Designing a minibinder for a Pseudomonas ABC transporter substrate-binding protein

Target sequence: MQRLSFETGHFSRCWEISAEHLPEDVLNQLFLMRTDLHALQLEFFENANQSVIGCKLRNTPWTDQHLDLFNTSSAELRQQQLDYGLPAELVEILHLAGQADVRFLLFDPDAALLDGLPVFKDVA

Starting binder sequence: SERKRRRRTIRNMLRQVMRRAKDEYRAKYPDRASLQAARDALVELQGELQEEALRRYPDEDDDPKLPGFAELAYRRALAALAALQQ

Structure prediction before any mutation:
Amino acid sequence: MQRLSFETGHFSRCWEISAEHLPEDVLNQLFLMRTDLHALQLEFFENANQSVIGCKLRNTPWTDQHLDLFNTSSAELRQQQLDYGLPAELVEILHLAGQADVRFLLFDPDAALLDGLPVFKDVA
Amino acid sequence: SERKRRRRTIRNMLRQVMRRAKDEYRAKYPDRASLQAARDALVELQGELQEEALRRYPDEDDDPKLPGFAELAYRRALAALAALQQ
């Protein structure tokens, strides 16, 4: 077997951002919704101690040109996510990530705050 | 801070309780509308129980009481879900 190189492999983008970019009740809802969202191009997951909530974004980038291959558009996907009941705060972040071809988005209480996103004080 | 750590401890415990209740409810009512209503009710109840637990069990000296509170919380979660069917 030849030596492997990460520079020639297929890489996916991962975006680790602070969990403080979502209200605590939104994070708690994600914990309860984890497995039911594949039709919305989403799969939620968590780490073993349940401090990090992650999301796999399917079929990125979520541009109209790319999503046309799957008979949808960025606006249609956004509306489907909102109609399902995903909070608007979450959907905004998902589309920022999805349009940038992020495959894995991690909400981590220990990750850095990202400039330009809302920060939600919780009582924690 | 210690208050932030205490909130995380209680929140993580209650997340497990709410997931357990949701999974039991899903076994009986697996449709999307029922599960959406269940999630909304459980998140609201979780918020109330987090504030109650922080008030009653404010530091690590109270940790031995948390399993009993978790059982109470689970029963309250099942009751809240049962109310959705009335």

All structures and binding outcomes here are computed predictions, with no experiments behind them.

The first variant changes the binder's glutamine 16 to glutamate, lysine 22 to tyrosine and glutamine 36 to isoleucine, and predicted target engagement improves. On the binder's first helix, Glu16 hydrogen-bonds to target Gln50, which glutamine only lay against, while Tyr22 keeps the contact with target Leu32, plausibly a good partner for a ring. Ile36, on the second helix, grazes target Tyr84 and Gly85. Binder Asp23 gains a salt bridge to target Arg34, and binder Arg11 loses one to target Glu24. No replacement can take sole credit, and all three enter the working design.

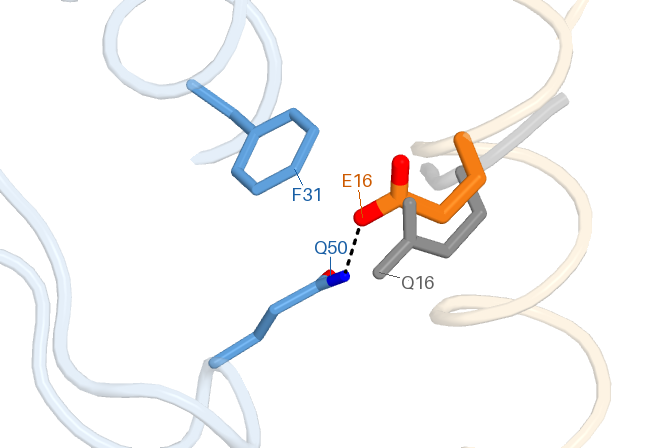
Glutamine 16 to glutamate beside target Phe31 and Gln50, with the old side chain gray, the new one orange and target residues blue. These views use one predicted model apiece and draw its polar contacts as dashes; a bond that most other predictions lack is treated as absent in the text.

Next come arginine 3 to tyrosine, arginine 11 to tyrosine, asparagine 12 to arginine and isoleucine 36 to glutamate. The predicted effect on binding is strongly negative, and the binder has no reliable placement. Arg3 rested on target Ala124 and the others made only glancing contact, so the old contacts explain little. The working design stays.

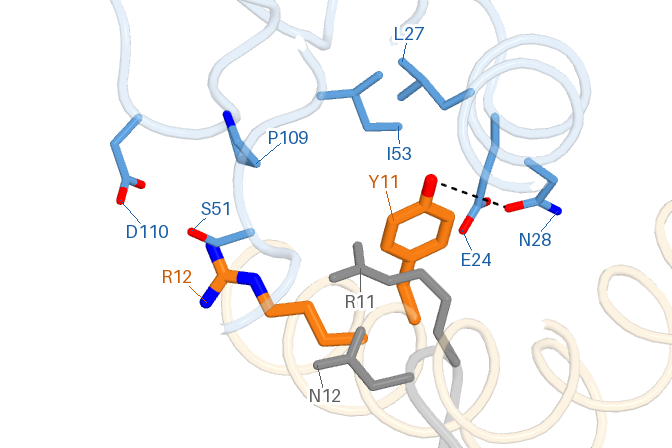
Arginine 11 to tyrosine and asparagine 12 to arginine, with target Glu24, Asn28 and Ile53.

Changing arginine 15 to leucine, arginine 19 to histidine, arginine 39 to leucine and aspartate 40 to asparagine severely impairs predicted binding, leaving no dependable model of the complex. Arg15 hydrogen-bonded to target Asn28, Arg19 formed a salt bridge with target Glu46, and Arg39 bonded to the backbone of target Gly85. Leucine cannot make such bonds, and histidine is shorter and mostly uncharged, which may explain the loss. The variant is dropped.

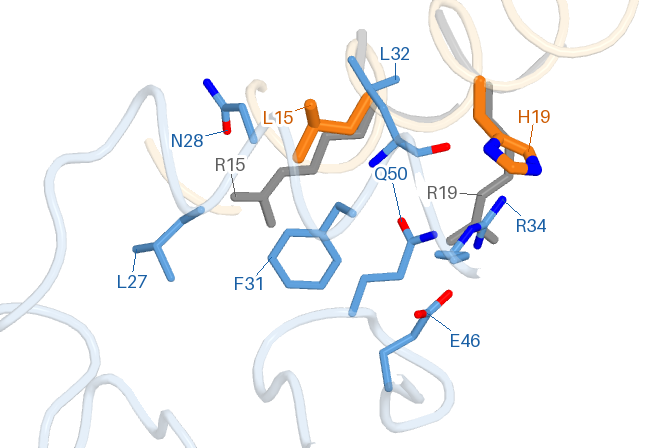
Arginine 19 to histidine and arginine 15 to leucine, with target Asn28, Phe31 and Glu46.

With arginine 7 to methionine, arginine 19 to asparagine and leucine 42 to methionine, the binder is expected to bind far less readily, and its position is uncertain. Leu42 only brushed target Leu32, but Arg7 formed salt bridges with target Glu24 and Asp122, and Arg19 with target Glu46. Neutral side chains cannot pair with these acids in the same way, a likely cost. None is kept.

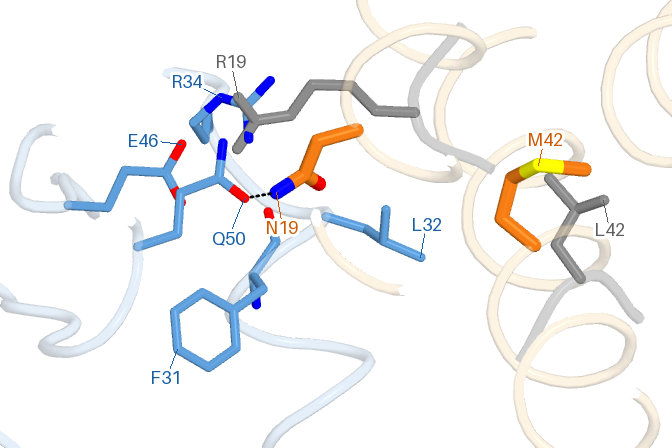
Arginine 19 to asparagine and leucine 42 to methionine, with target Phe31, Leu32 and Glu46.

Modelling arginine 15 to leucine, glutamate 16 to lysine and aspartate 23 to glycine suggests much poorer binding. Leu15 still lies against target Phe31, but neither it nor binder Gln46 hydrogen-bonds to target Asn28. Lys16 gives up the bond to target Gln50, and Gly23 the salt bridge to target Arg34. Nonpolar contact apparently cannot make up for these polar links, and the working design stands.

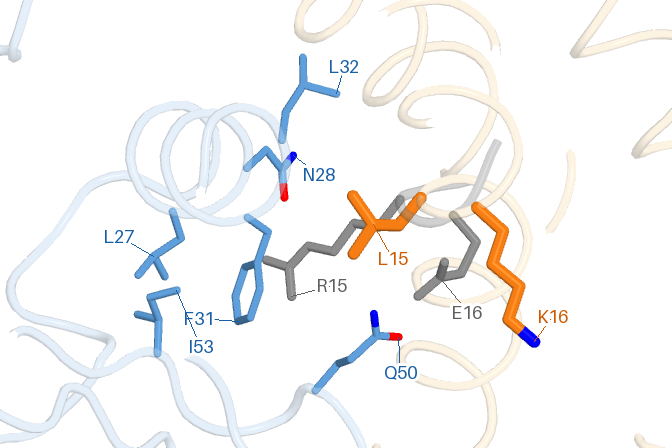
Arginine 15 to leucine and glutamate 16 to lysine, with target Asn28, Phe31 and Gln50.

For arginine 11 to lysine, arginine 15 to lysine, glutamate 16 to alanine and glutamine 46 to leucine, predicted engagement falls far below that of the working design, with no trustworthy pose. Binder Arg15 and Gln46 both hydrogen-bonded to target Asn28, so this variant disturbs that residue's partners on both helices. Alanine also cannot keep the bond to target Gln50. The variant is set aside.

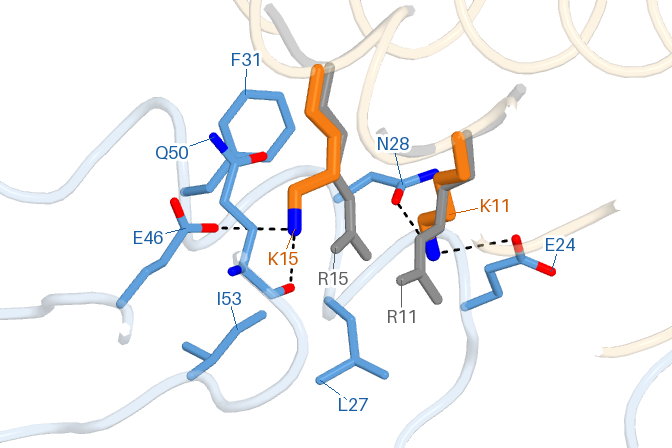
Arginines 15 and 11 to lysine, with target Glu24, Asn28 and Phe31.

The next variant combines arginine 20 to glutamate, arginine 32 to isoleucine, aspartate 40 to glutamine and glutamate 71 to aspartate. The predicted effect on binding is positive. Ile32 takes over the contact with target Tyr84, whose ring may suit a nonpolar neighbor, while the other three make no lasting contact. Elsewhere, binder Asn12 bonds to the backbone of target Asn49, and binder Arg15 and Glu16 settle against target Gln50 and Phe31, respectively. Binder Arg26 no longer sits near the like charge of target Arg34, though binder Asp23 loses its salt bridge there. The benefit may therefore be indirect, and all four replacements join the working design.

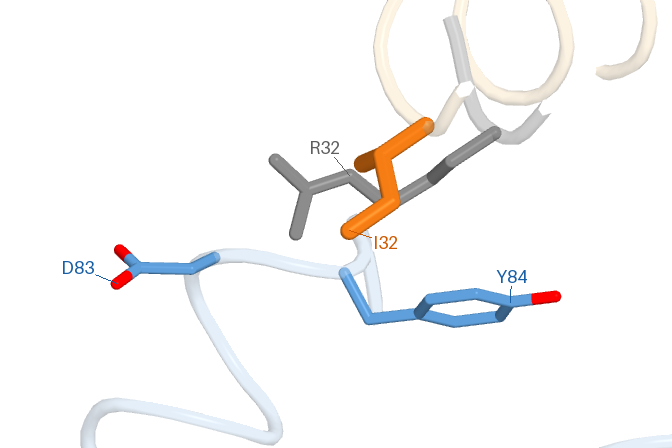
Arginine 32 to isoleucine, with target Asp83 and Tyr84.

Changing arginine 7 to tyrosine, arginine 15 to histidine, glutamate 16 to aspartate and arginine 26 to leucine greatly weakens predicted binding and leaves the placement unresolved. Arg7 paired with target Glu24, while Arg26 hydrogen-bonded to target Thr35 and paired with target Asp36. Those positive charges are gone, and the shorter His15 and Asp16 may not reach target Asn28 and Gln50. The working design is retained.

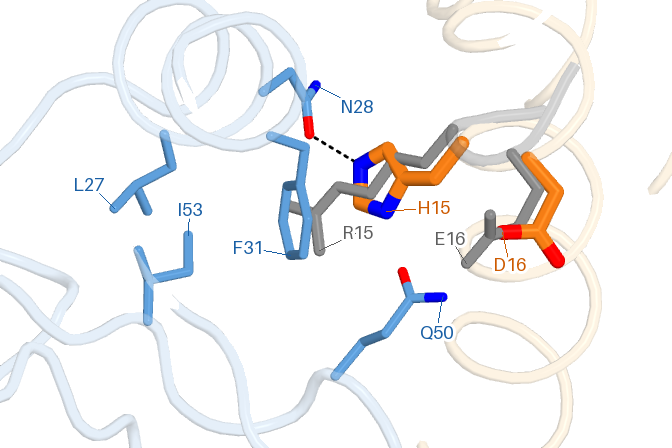
Arginine 15 to histidine and glutamate 16 to aspartate, with target Asn28, Phe31 and Gln50.

With arginine 15 to lysine, tyrosine 22 to phenylalanine, arginine 39 to tyrosine and leucine 42 to valine, the binder is expected to bind much less readily, and no convincing complex emerges. Tyr22, Arg39 and Leu42 all lay against target Leu32, so this patch is reshaped from several sides. Lysine keeps the charge at 15 but lacks arginine's flat, branched tip, which may be needed to bond to both target Asn28 and the Gln50 backbone. Nothing carries forward.

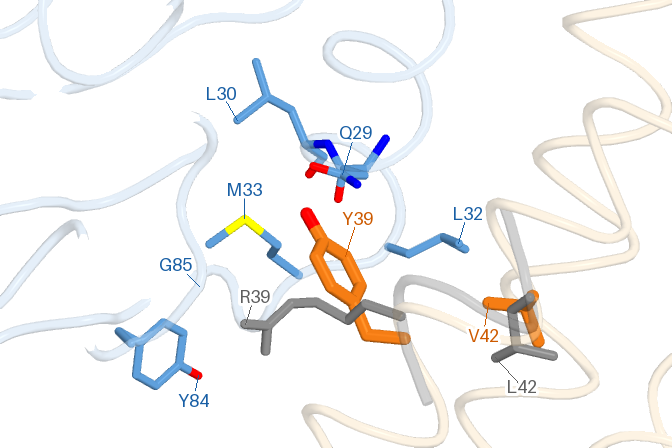
Arginine 39 to tyrosine and leucine 42 to valine, with target Leu32, Met33 and Tyr84.

Modelling asparagine 12 to aspartate, methionine 18 to arginine, arginine 39 to asparagine and glutamine 46 to aspartate points to far poorer binding, without a reliable pose. Arg39 stretched across target Leu32, Met33 and Tyr84 and bonded to the Tyr84 backbone, a span probably beyond asparagine. The aspartates replace hydrogen-bond partners of target Asn49 and Asn28 and add negative charge near an acidic surface. This variant is discarded.

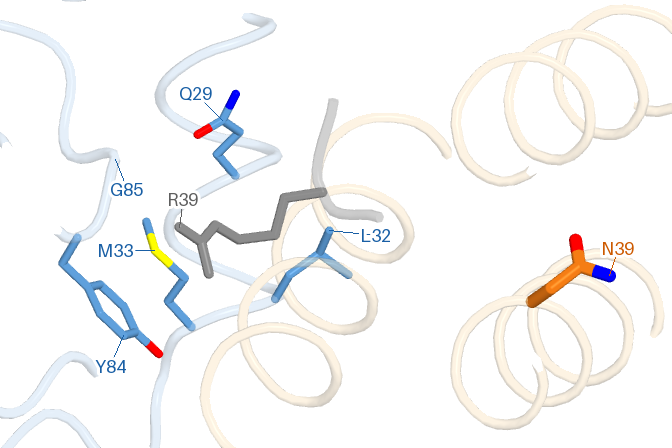
Arginine 39 to asparagine, laid onto the earlier design's pose, with target Leu32, Met33 and Tyr84.

For serine 1 to glycine, arginine 15 to tryptophan, glutamate 20 to arginine and alanine 21 to valine, predicted engagement is sharply reduced. Only position 15 is in steady contact with the target, making it the likeliest cause. Trp15 covers target Asn28, Phe31 and Leu32 but loses the hydrogen bonds to target Asn28 and Gln50, and binder Gln46 also lets go of Asn28. Bulk seems a poor substitute for those bonds, and the working design holds.

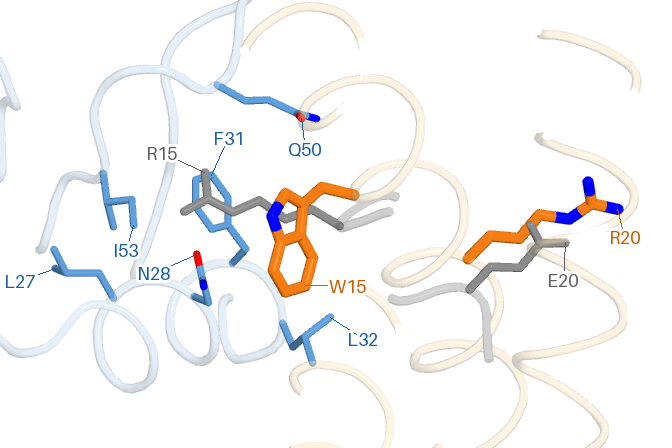
Arginine 15 to tryptophan and glutamate 20 to arginine, with target Asn28, Phe31 and Leu32.

Next are lysine 4 to leucine, arginine 11 to glutamate, arginine 15 to lysine and arginine 26 to asparagine. The predicted effect is strongly negative, with no settled placement. Glu11 puts a negative charge where arginine skimmed target Glu24, and Asn26 cannot form a salt bridge with target Asp36. Either could add to any cost of lysine at 15. None is adopted.

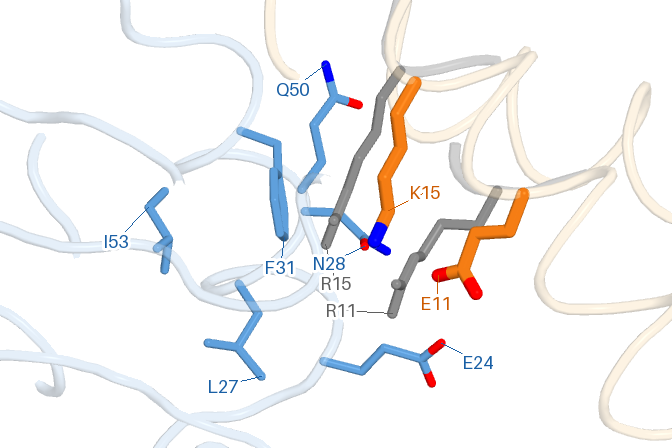
Arginine 15 to lysine and arginine 11 to glutamate, with target Glu24, Asn28 and Gln50.

Changing the binder's arginine 15 to tryptophan, glutamate 16 to methionine, methionine 18 to tyrosine and glutamine 50 to histidine badly impairs predicted binding. Trp15 again trades hydrogen bonds for nonpolar contact, and Met16 touches target Gln50 without bonding to it. Tyr18 only grazes target Leu32, and His50 makes no lasting contact. The lost polar bonds are a plausible cause, and the working design remains.

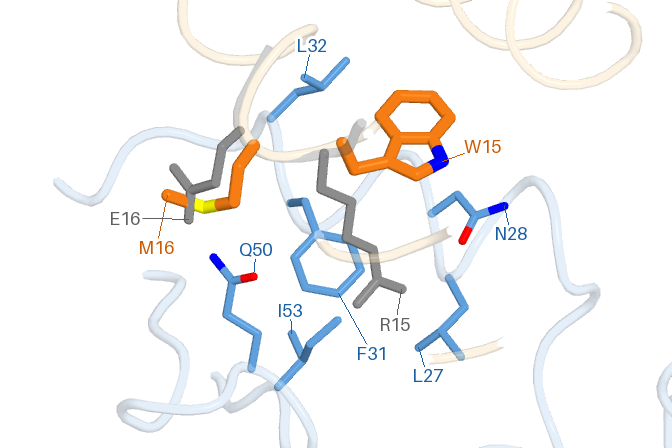
Arginine 15 to tryptophan and glutamate 16 to methionine, with target Asn28, Phe31 and Gln50.

With lysine 4 to tyrosine, arginine 15 to glutamine, methionine 18 to leucine and arginine 26 to tyrosine, the binder is expected to bind far less readily and cannot be placed with confidence. Glutamine can hydrogen-bond but may be too short to link target Asn28 and Gln50 as Arg15 did. Tyr26 removes the charge that paired with target Asp36. The variant is left behind.

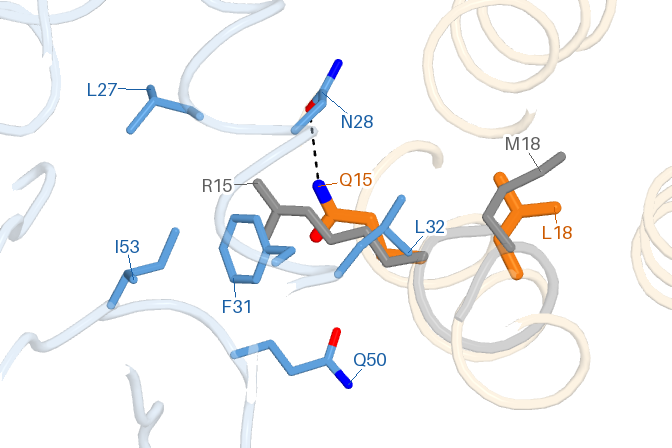
Arginine 15 to glutamine and methionine 18 to leucine, with target Asn28, Phe31 and Leu32.

Modelling arginine 3 to lysine, arginine 39 to glutamate and valine 43 to threonine suggests much poorer binding. Lys3 rests on target Ala124, but Glu39 keeps only target Met33, losing Leu32 and Tyr84; its carboxylate cannot donate a hydrogen bond to backbone oxygen. Thr43 holds target Asp25 but releases Asn28 and Gln29. The second helix thus appears to loosen, despite a new salt bridge from binder Lys4 to target Glu20. These replacements are not kept.

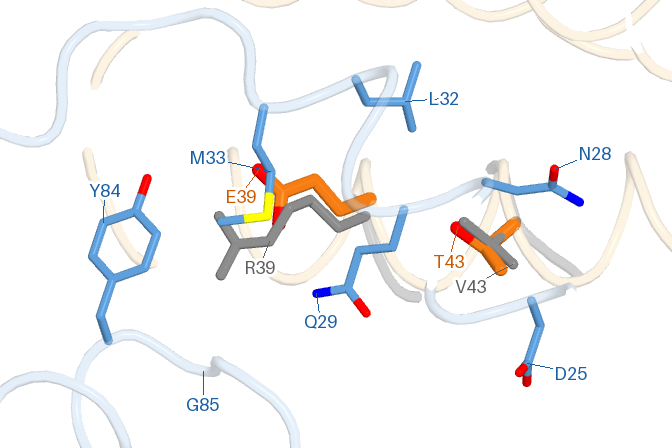
Arginine 39 to glutamate and valine 43 to threonine, with target Asp25, Met33 and Tyr84.

For lysine 4 to histidine, glutamate 16 to arginine, tyrosine 22 to methionine and arginine 26 to leucine, predicted engagement is greatly reduced. His4 brushes target Asp122, and Met22 preserves the contact with target Leu32. Arg16, however, loses target Phe31 and the hydrogen bond to target Gln50, while Leu26 abandons target Thr35 and Asp36. These losses probably outweigh a new salt bridge from binder Arg8 to target Asp110, and the working design is unchanged.

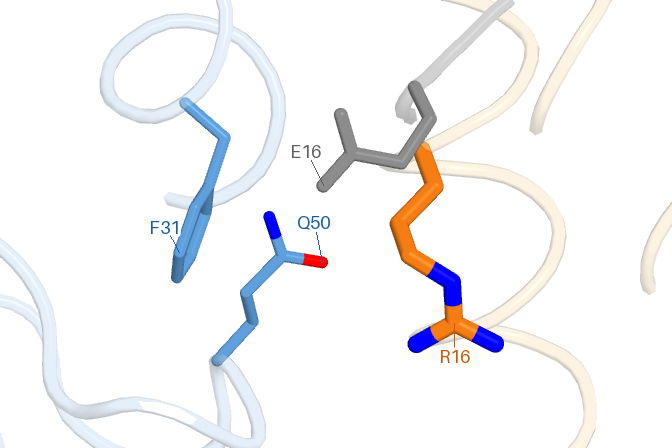
Glutamate 16 to arginine, with target Phe31 and Gln50.

The best design overall carries Glu16, Glu20, Tyr22, Ile32, Ile36, Gln40 and Asp71. It is predicted to bind far better than the starting binder, with a confidently modelled interface.

Final binder sequence: SERKRRRRTIRNMLREVMREAYDEYRAKYPDIASLIAARQALVELQGELQEEALRRYPDEDDDPKLPGFADLAYRRALAALAALQQ

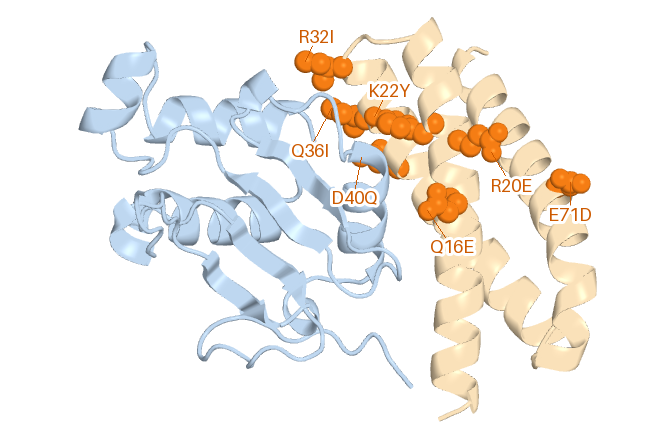
The final complex, with the target pale blue, the binder pale orange and side chains that differ from the start as orange spheres.

Because replacements always came in groups, each position's role is an inference. On the binder's first helix, the predictions favor arginine at 15, bonding to target Asn28 and Gln50 while lying against Phe31, flanked by Asn12 and Glu16 at the target's Asn49–Gln50 loop. They also favor arginines at 7, 19 and 26, facing target Glu24, Glu46 and Asp36, and tyrosine at 22 against target Leu32.

On the second helix, the predictions favor Arg39 spanning target Leu32, Met33 and Tyr84, and Gln46 bonding to target Asn28. Nonpolar side chains fill in around them: Ile32 and Ile36 at target Tyr84, Leu42 at target Leu32, and Val43 along the target helix bearing Asp25, Asn28 and Gln29.

The main thing to avoid is trading these long, hydrogen-bonding side chains for shorter, greasier or oppositely charged ones. Every variant that replaces binder Arg15, Glu16, Arg19, Arg26, Arg39 or Gln46 is predicted to bind far worse, even when lysine preserves the charge at 15.